A two-helix minibinder against a Geobacteraceae diguanylate cyclase

The site on this diguanylate cyclase from Geobacteraceae posed a problem of mixed chemistry. Its largely helical surface set leucines and isoleucines beside both acidic and basic residues, so a binder had to cover nonpolar patches while accommodating charges of either sign. All structures and binding effects described here were computed, and none were measured.

Target sequence: MSDRMQALGELPLDRVQLFRNVAPESLQGIIDCCEVREMPAGGILLHPDCENHELFILLSGRLRIHLQDIDSDPVAHLEPGEVAGELSVIDGKPTSAYVIAEEPCRVMVMDQELVWSLATVSHAAACNLLIMLSGKLRRADQTIAEKMLRERSFHCYGTVDALTGMHNRYWLNDTLVRMVTRSTRSGKSLAVMMIDIDSFKEFDDTYGHLSGDRAIHTVAQTLLENLRPTVLAARYGGDEFFVAIPDIGVAKAKEIADRLRQKVAGKQIPNSPSPLPPLTVSIGVAEVAPGQSAEDLIGAADAALYRAKGRGGDSVSD

Starting binder, an acid-rich chain of 63 residues: MKTEDEELEELFEEVEDQFEDFEDDVENLDDGSEDIDEFKKQFEEFKSVVKAFKEFIESQMER

Structure prediction before any mutation:
């Protein structure tokens, strides 16, 4: 056995996924051709979108995997005996992720020609590669299923605003993505409104938070009463509301927005012993443009709202 | 008793069946989010890898 086998002496060959059940005589020459590379903590083993012709076997330490952004949360960790780089070695396509040493690591480097040589001479190694791929796919499937179940459970418990009975911001953000996708596929228009109660801070300070809550409730009910039940309406923030209407353009959306504004202005806010003064709203309107994301569309409506407030409020802008 | 070639063929079939299961799961869970889109990309990568590996093994059997 060579210095390479001595480097593996603390990791049994059965712990290396690729080598499980592979006859020792099949491994001898291949392991002797592999180099061992030492990595400091924070060292980057693989960058995404790069050409890679080497498979890496983690001998000691821990690696972490990041898909798009080195500063994002890692999507996976690799323990001793596990491998990196195998997908690009097999299919010849660029790497898809950062692979970073979480702590000092030792890795065995296997050139792609050695990987294919091993798969050719050893049935066990060929099976191990498939089993490794199957395991990675199964973990990805389980991860997506668990994530979606947690989000659906949260969605069920936290999608409605208790004060207004409208949907909340989290439900809206999720639902709007689907609406934008459908608009893009079908070529049909989608228009949105960001609605904000004028001078609400002053109202709340003057009449108290209970009166502020009544005002918010009154505005929300006025909006719901004056929109078709199938229109998406949500409380976006403390005194902000969001409406999304499929199959209309900005001109029609401005007409609807102006009607909503007038209805709110004419609504009396209930209170005891005396009614509260009416409030007005400002409304920013936007229509989805080709290639816009849901986030872009929200931003456009918010920018339009800012312009309406710049005109003195109680107005609609696009 | 199965030959090595038969064992490997069966394993490829199992992985390909797994692809069908994963496609169904992704379709049923698809909400248009970036997270689902990222998993779809990973899935296409795995399919590409398994196809490439199957082609390699088949070329070795012909020689």
């Amino acid at each position: 056995m060579s210095d390479r086998m001595q480097a593996l002496g603390e990791l049994p060959l059965d712990r290396v996924q690729l080598f499980r059940n592979v006859a020792p005589e099949s491994l001898q020459g291949i392991i002797d051709c592999c180099e061992v590379r030492e990595m400091p903590a924070g060292g980057i083993l693989l960058h995404p979108d790069c050409e890679n012709h080497e498979l890496f076997i983690l001998l000691s330490g821990r690696l972490r995997i990041h898909l798009q952004d080195i500063d994002s949360d890692p999507v996976a960790h690799l323990e001793p005996g596990e491998v990196a780089g195998e997908l690009s070695v097999i299919d010849g396509k660029p790497t898809s992720a950062y692979v970073i040493a979480e702590e000092p690591c030792r890795v065995m480097v296997m050139d792609q020609e050695l990987v294919w040589s091993l798969a050719t001479v050893s049935h066990a190694a060929a099976c191990n590669l498939l089993i490794m791929l199957s395991g990675k796919l199964r973990r990805a499937d389980q991860t997506i299923a668990e994530k979606m179940l947690r989000e659906r459970s949260f969605h069920c418990y936290g999608t409605v605003d208790a004060l207004t009975g409208m949907h909340n911001r989290y439900w809206l953000n999720d639902t709007l993505v689907r609406m934008v996708t459908r608009s893009t596929r079908s070529g049909k228009s989608l228009a949105v409104m960001m609605i904000d109660i004028d001078s609400f801070k002053e109202f709340d300070d003057t009449y108290g938070h209970l009166s502020g809550d009544r005002a918010i409730h009154t505005v929300a009910q006025t909006l719901l009463e004056n929109l078709r039940p199938t229109v998406l309406a949500a409380r976006y923030g403390g005194d902000e509301f969001f409406v999304a209407i499929p199959d209309i353009g900005v001109a029609k959306a401005k007409e609807i927005a102006d009607r909503l504004r007038q209805k709110v202005a004419g609504k009396q806010i209930p209170n005891s012993p005396s009614p509260l003064p009416p409030l007005t709203v400002s409304i920013g309107v936007a229509e989805v443009a080709p290639g816009q994301s849901a986030e872009d569309l929200i931003g456009a409506a918010d920018a339009a709202l800012y312009r309406a407030k710049g005109r003195g409020g109680d107005s609609v802008s696009d | 008793m199965k030959t090595e070639d038969e064992e490997l063929e069966e394993l490829f079939e199992e992985v390909e069946d797994q692809f069908e299961d994963f496609e169904d799961d992704v379709e049923n869970l698809d909400d248009g989010s970036e997270d689902i889109d990222e998993f779809k990309k990973q899935f296409e990568e795995f399919k590409s890898v398994v196809k490439a590996f199957k082609e390699f093994i088949e070329s070795q059997m012909e020689r």

Each candidate was made from the running best and compared with it. Changes always refer to the binder, whose two helices were joined by a loop.

Candidate 1. F56Y added a hydroxyl to Phe56, which lay against the target's Trp116 from the second helix. The predicted verdict was neutral for binding, and the change was set aside. Tyrosine kept the Trp116 contact and formed a hydrogen bond to the target's Thr120, suggesting room for a hydroxyl but little reward for it.

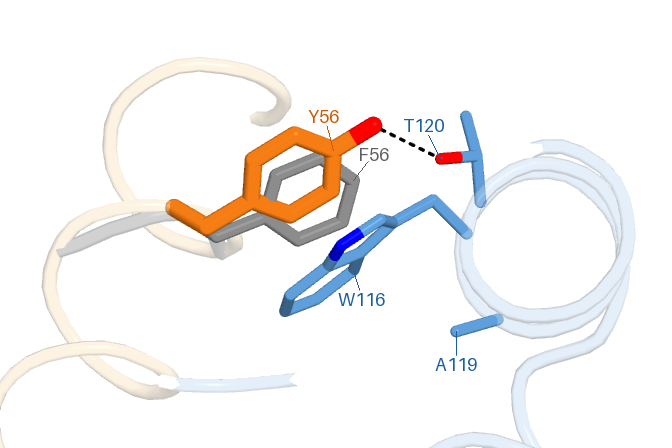
F56Y beside the target's Trp116, Ala119 and Thr120, with the old side chain gray, the new one orange and target residues blue. Each close-up shows one of several predicted models, with close polar atoms joined by dashes; the text follows the consensus of the predictions, so the two can differ.

Candidate 2. F22M replaced a first-helix ring that covered the target's Leu137, Ala140 and Asp141. The modelled consequence was preserved binding, and Phe22 stayed. Methionine still reached Leu137 and Asp141 and traded Ala140 for Arg138. A flexible nonpolar chain apparently served about as well as a ring.

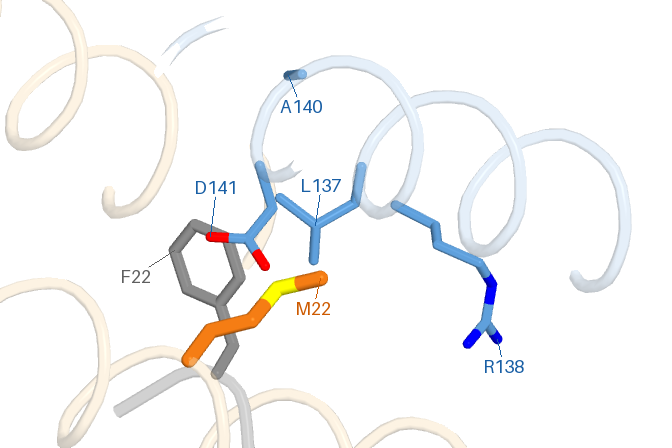
F22M with the target's Leu137, Arg138, Ala140 and Asp141.

Candidate 3. Q42S shortened a second-helix residue that only grazed the target's Leu67 and Ala140. The predicted affinity trailed that of the running best, so the change was dropped. Serine made no lasting contact, and the binder's Asp25, Leu29 and Ala52 each lost some packing. Glutamine may have helped seat the helices, though its own light contacts hardly explained the loss.

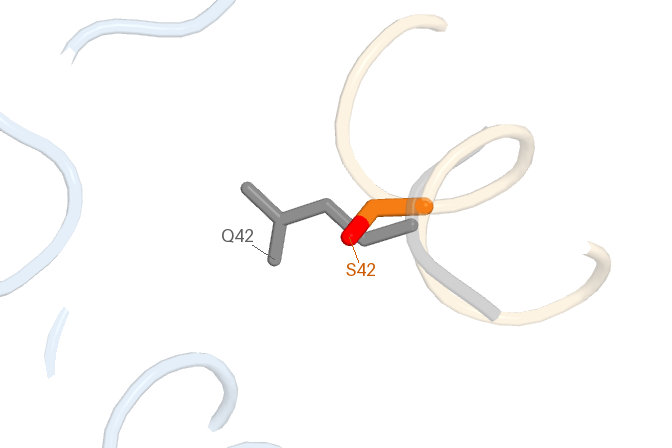
Q42S, with the old binder overlaid on the new pose and no target residue near enough to draw.

Candidate 4. E7N removed a charge from the first helix, where Glu7 rested on and hydrogen-bonded to the target's His123. In the model the complex formed more readily, and this became the running best. Asn7 itself had no persistent partner. The binder's Leu8, Val15 and Asp25 newly reached the target's Leu130, Leu133 and Ile144, respectively, while other packing was lost. A small resettling may have been responsible, but the contacts left the cause unclear.

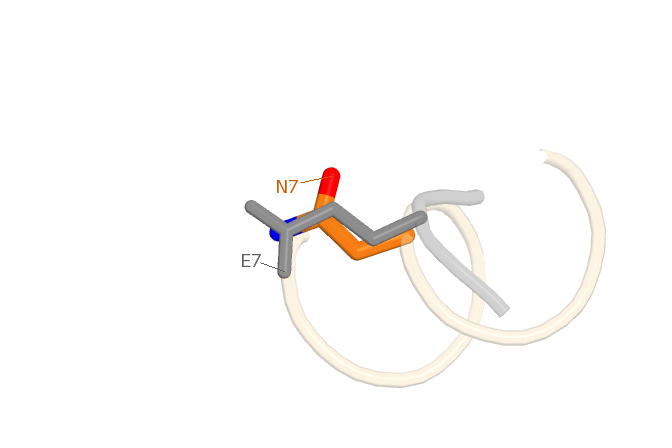
E7N, with the old binder overlaid on the new pose and no target residue within drawing range.

Candidate 5. D17N neutralized a first-helix aspartate that met the target's Arg182 through packing, a backbone hydrogen bond and a salt bridge. The change was predicted to be strongly destabilizing for binding and was discarded. Asparagine held none of these contacts. Since the two side chains are nearly the same size, the missing negative charge was the likely cause.

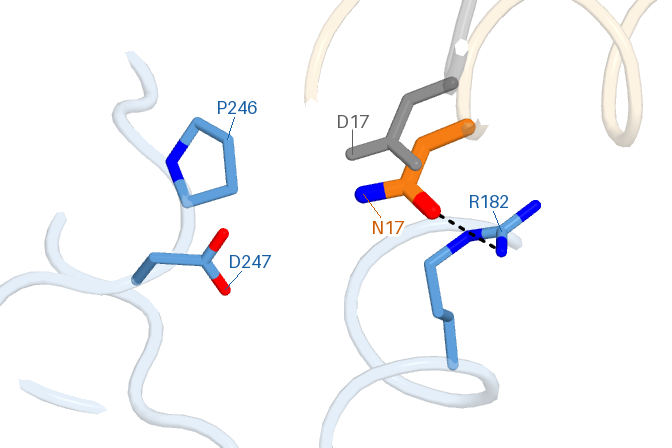
D17N near the target's Arg182, Pro246 and Asp247.

Candidate 6. F56L put a branched aliphatic group in place of the ring that now touched the target's Trp116, Ala119, Thr120 and Ala126. Computed binding was greatly weakened, and Phe56 was retained. The binder could no longer be placed reliably. Given that tyrosine had been tolerated, this patch probably needed the breadth of an aromatic ring.

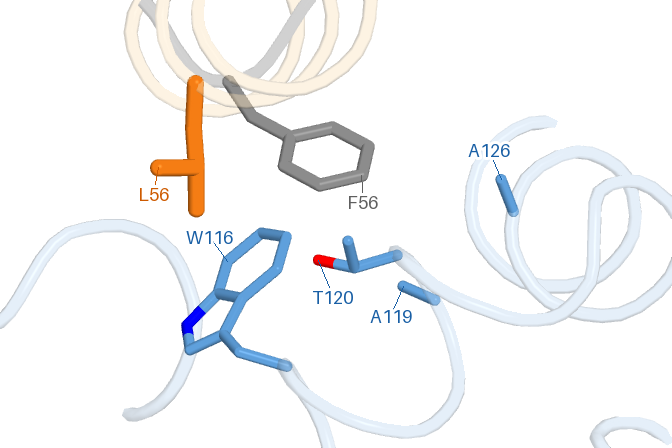
F56L among the target's Trp116, Ala119, Thr120 and Ala126.

Candidate 7. L8Q, E10R, D37Q and S48A came together. On the target, Leu8 had covered Ala126, Cys127 and Leu130, Glu10 had paired with Arg228, and Ser48 had hydrogen-bonded to Asp91; Asp37 had no regular partner. Expected affinity fell far short of the running best, and all four were dropped. Gln8 left Leu130 and bonded to His123, Arg10 lost the salt bridge, Gln37 stayed unengaged, and Ala48 kept packing without the hydrogen bond. Several of these losses could have contributed.

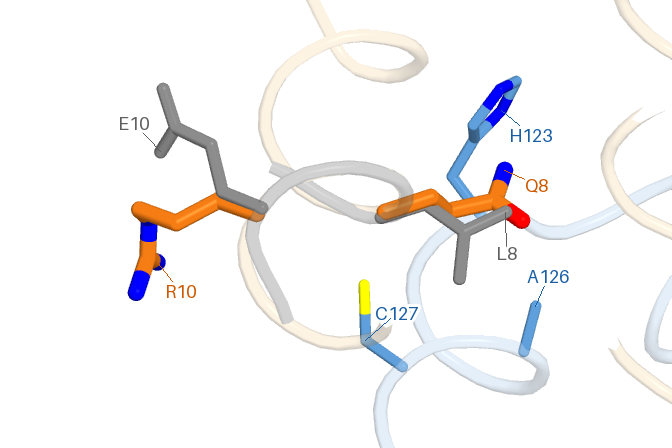
L8Q and E10R with the target's His123, Ala126 and Cys127, the old binder overlaid on the new pose.

Candidate 8. E13V, D25Y and L29K altered the first helix and loop. Glu13 and Asp25 had formed salt bridges with the target's Lys188 and Arg178, though each also lay near a target aspartate, and Leu29 had rested on its Ile144 and Met148. The complex was predicted to form much less readily, and the set was rejected. No dependable placement emerged. Removing the salt bridges or bringing a charge to a nonpolar patch could have been responsible.

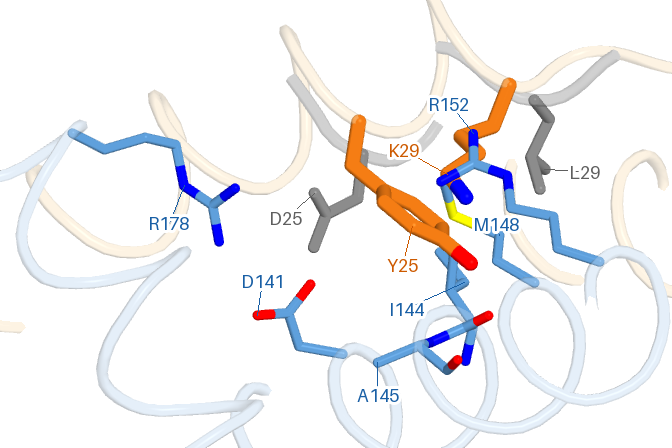
D25Y and L29K overlaid on the earlier design's pose, near the target's Asp141, Ile144, Met148 and Arg178.

Candidate 9. L11R, Q18D and D24F all fell in the first helix. On the target, Leu11 had touched Cys127, Leu130, Ile131 and Thr230, Gln18 had bonded to Ser134 and lain against Leu137, and Asp24 had brushed Arg178. The modelled verdict was stabilizing for binding, and all three were carried forward. Arg11 kept the packing except at Thr230, presumably through its aliphatic stem, while Phe24 had no stable partner. Asp18 retained the Ser134 bond and added a salt bridge to Arg138, a plausible source of the gain that was never tested alone.

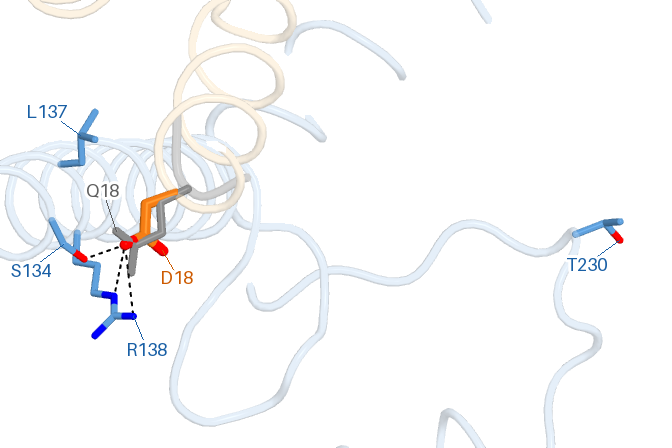
Q18D with the target's Ser134, Leu137, Arg138 and Thr230.

Candidate 10. E38D, K41S, A52L and F53R reworked the second helix. On the target, Glu38 had contacted Leu67 and Gln68, Lys41 had paired with Asp49, Ala52 had sat against Ile90 and Asp91, and Phe53 had spanned Ile90, Trp116, Ala126, Leu129 and Leu130. Predicted binding weakened sharply, and none was kept. The model found no convincing arrangement. Burying arginine in so nonpolar a pocket was a likely fault, although the other changes could have shared the blame.

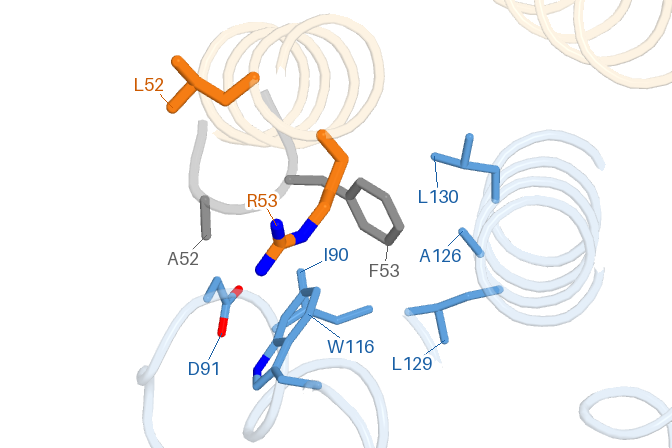
F53R and A52L with the target's Ile90, Asp91, Trp116, Ala126, Leu129 and Leu130.

Candidate 11. E58Q neutralized a late second-helix residue that had no sustained contact with the target. Computed affinity roughly equalled that of the running best, which stood. Glutamine also remained unengaged, so charge here seemed to matter little.

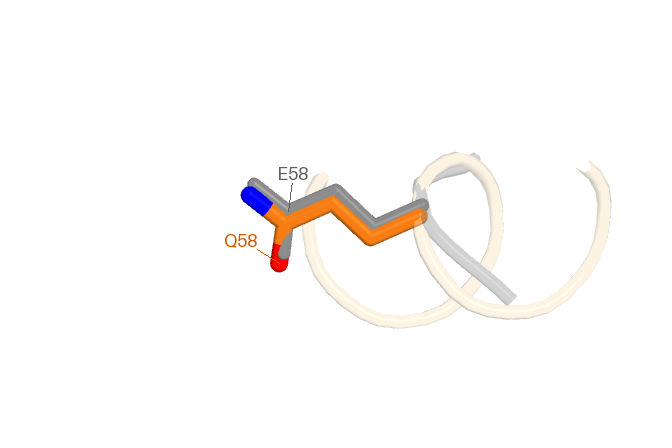
E58Q, with the old binder overlaid on the new pose and no target residue close enough to show.

Candidate 12. N7E restored the original glutamate, alongside E14Q and D25S in the first helix and D30P in the loop. Only Asp25 had made consistent contacts, touching the target's Ile144 and its like-charged Asp141. The modelled complex formed more readily, and this became the running best. Ser25 hydrogen-bonded to Asp141 and kept Ile144, plausibly turning a repulsion into an attraction. Glu7 lay against the target's His123 and Cys127, Gln14 skimmed its Ser134 and Arg138, and Pro30 stayed clear. No single change could be credited.

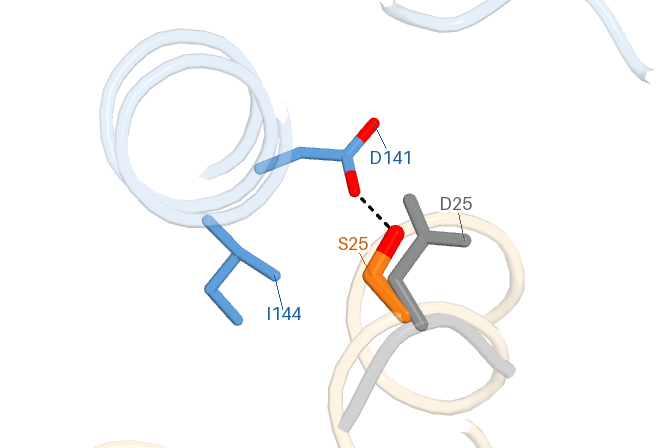
D25S beside the target's Asp141 and Ile144, the old binder overlaid on the new pose.

Candidate 13. E45A truncated a second-helix glutamate that leaned on the target's Leu87 and hydrogen-bonded to its Ser96. The change was computed to be neutral for binding and was not adopted. Alanine came only into marginal contact with Asp91 and Ser96. The lost hydrogen bond may have been worth little more than one to water.

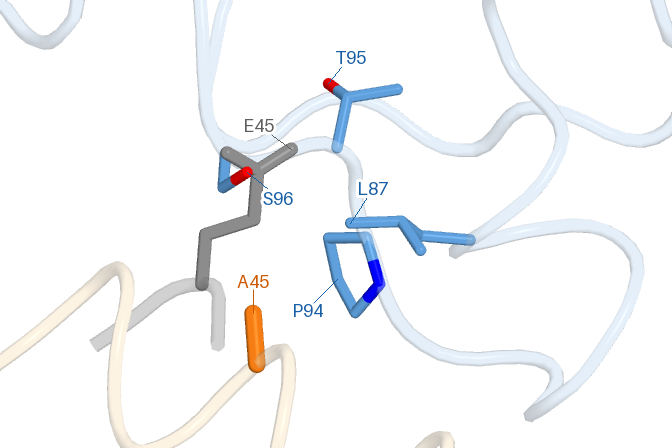
E45A with the target's Leu87, Pro94, Thr95 and Ser96.

Candidate 14. E4T, V15H, Q42F and V49W involved both helices. On the target, Glu4 had met His123, Val15 had fitted against Leu130, Leu133 and Ser134, Gln42 had touched Leu67, and Val49 had nestled among Leu87, Ile90, Asp91 and Leu133. The predicted consequence was much weaker binding, and the set was discarded. The binder's position became uncertain. Larger rings at the two valine sites may have crowded the interface, but neither was tried alone.

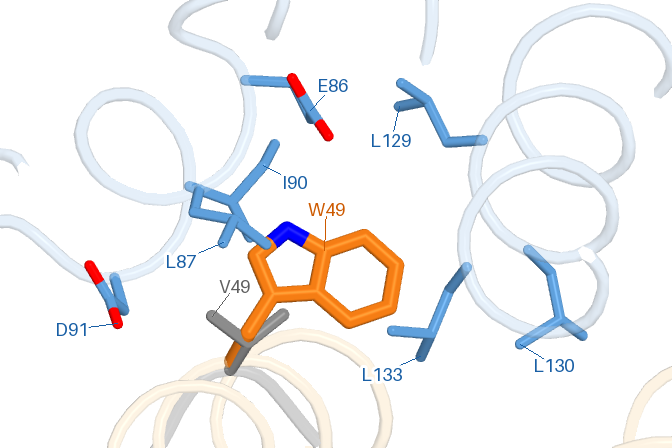
V49W among the target's Leu87, Ile90, Asp91, Leu129, Leu130 and Leu133.

Candidate 15. F22L replaced the ring that now covered the target's Leu137, Ala140, Asp141 and Ile144. Predicted affinity about matched that of the running best, and Phe22 remained. Leucine reached only Ala140 and Asp141, while the binder's Leu29 regained the target's Met148. As with methionine, a nonaromatic hydrophobe appeared sufficient.

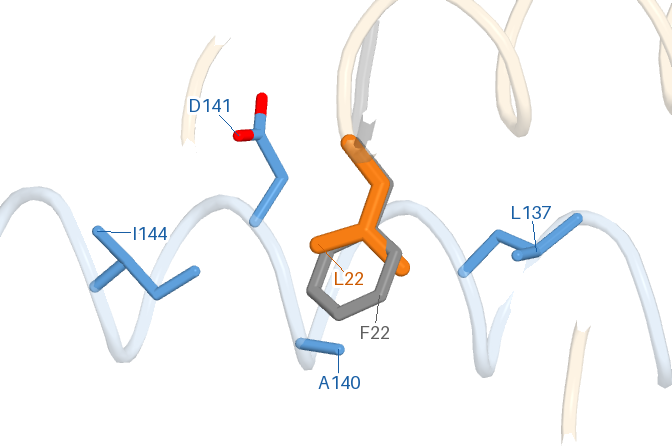
F22L with the target's Leu137, Ala140, Asp141 and Ile144.

Candidate 16. F12L, F22H, S25G and E45R were combined. On the target, Phe12 had touched Leu130, Phe22 had covered the patch from Leu137 to Ile144, Ser25 had bonded to Asp141, and Glu45 had met Leu87 and Ser96. The complex was expected to form far less readily, and the changes were dropped. The binder shifted: Leu12 kept Leu130, His22 held only Asp141, and Gly25 lost contact. Arg45 gained a salt bridge to Asp91 and hydrogen bonds to Ser88 and the Lys93 and Pro94 backbone, which apparently could not offset the losses elsewhere.

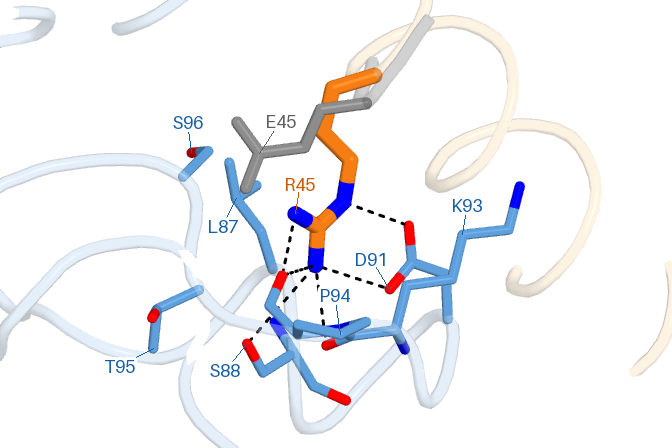
E45R with the target's Leu87, Ser88, Asp91, Lys93, Pro94 and Ser96.

Candidate 12 was the best overall. It differed from the start by L11R, E14Q, Q18D, D24F, D25S and D30P, and was predicted to bind far better, with a confidently modelled interface.

Final sequence: MKTEDEELEERFEQVEDDFEDFEFSVENLPDGSEDIDEFKKQFEEFKSVVKAFKEFIESQMER

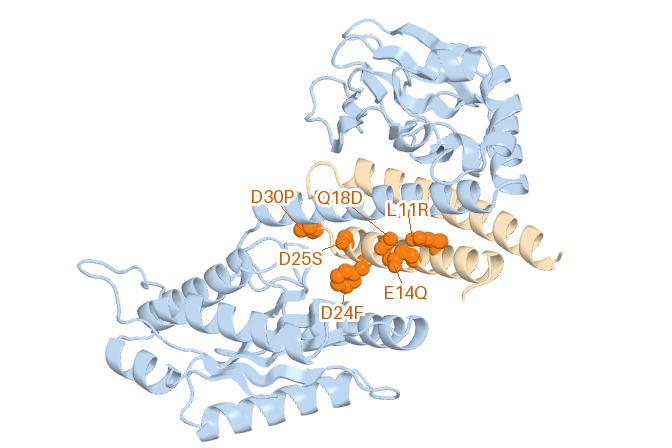
The whole final complex, with the target pale blue, the binder pale orange and side chains that differ from the start as orange spheres.

The predictions favored a nonpolar core bordered by matched charges. Binder position 56 needed an aromatic ring against the target's Trp116, whereas position 22 accepted phenylalanine, methionine or leucine. The binder's Leu8, Phe12, Val15, Phe19, Phe46, Val49 and Phe53 covered the target's Leu87, Ile90, Leu130, Leu133 and Leu137. Polar or much bulkier replacements in that core appeared only in poorly faring combinations, so they warranted caution without individual proof.

At the border, the predictions most clearly favored an acid at binder position 17, facing the target's basic patch of Arg182 and Lys188, and glutamine over serine at 42. Evidence from combined changes also supported aspartate at 18 for the target's Arg138 and a small neutral hydrogen-bond donor at 25 for its Asp141. Positions 45 and 58 tolerated losing their charge. The changes most clearly disfavored were removing the ring at 56 and neutralizing the acid at 17.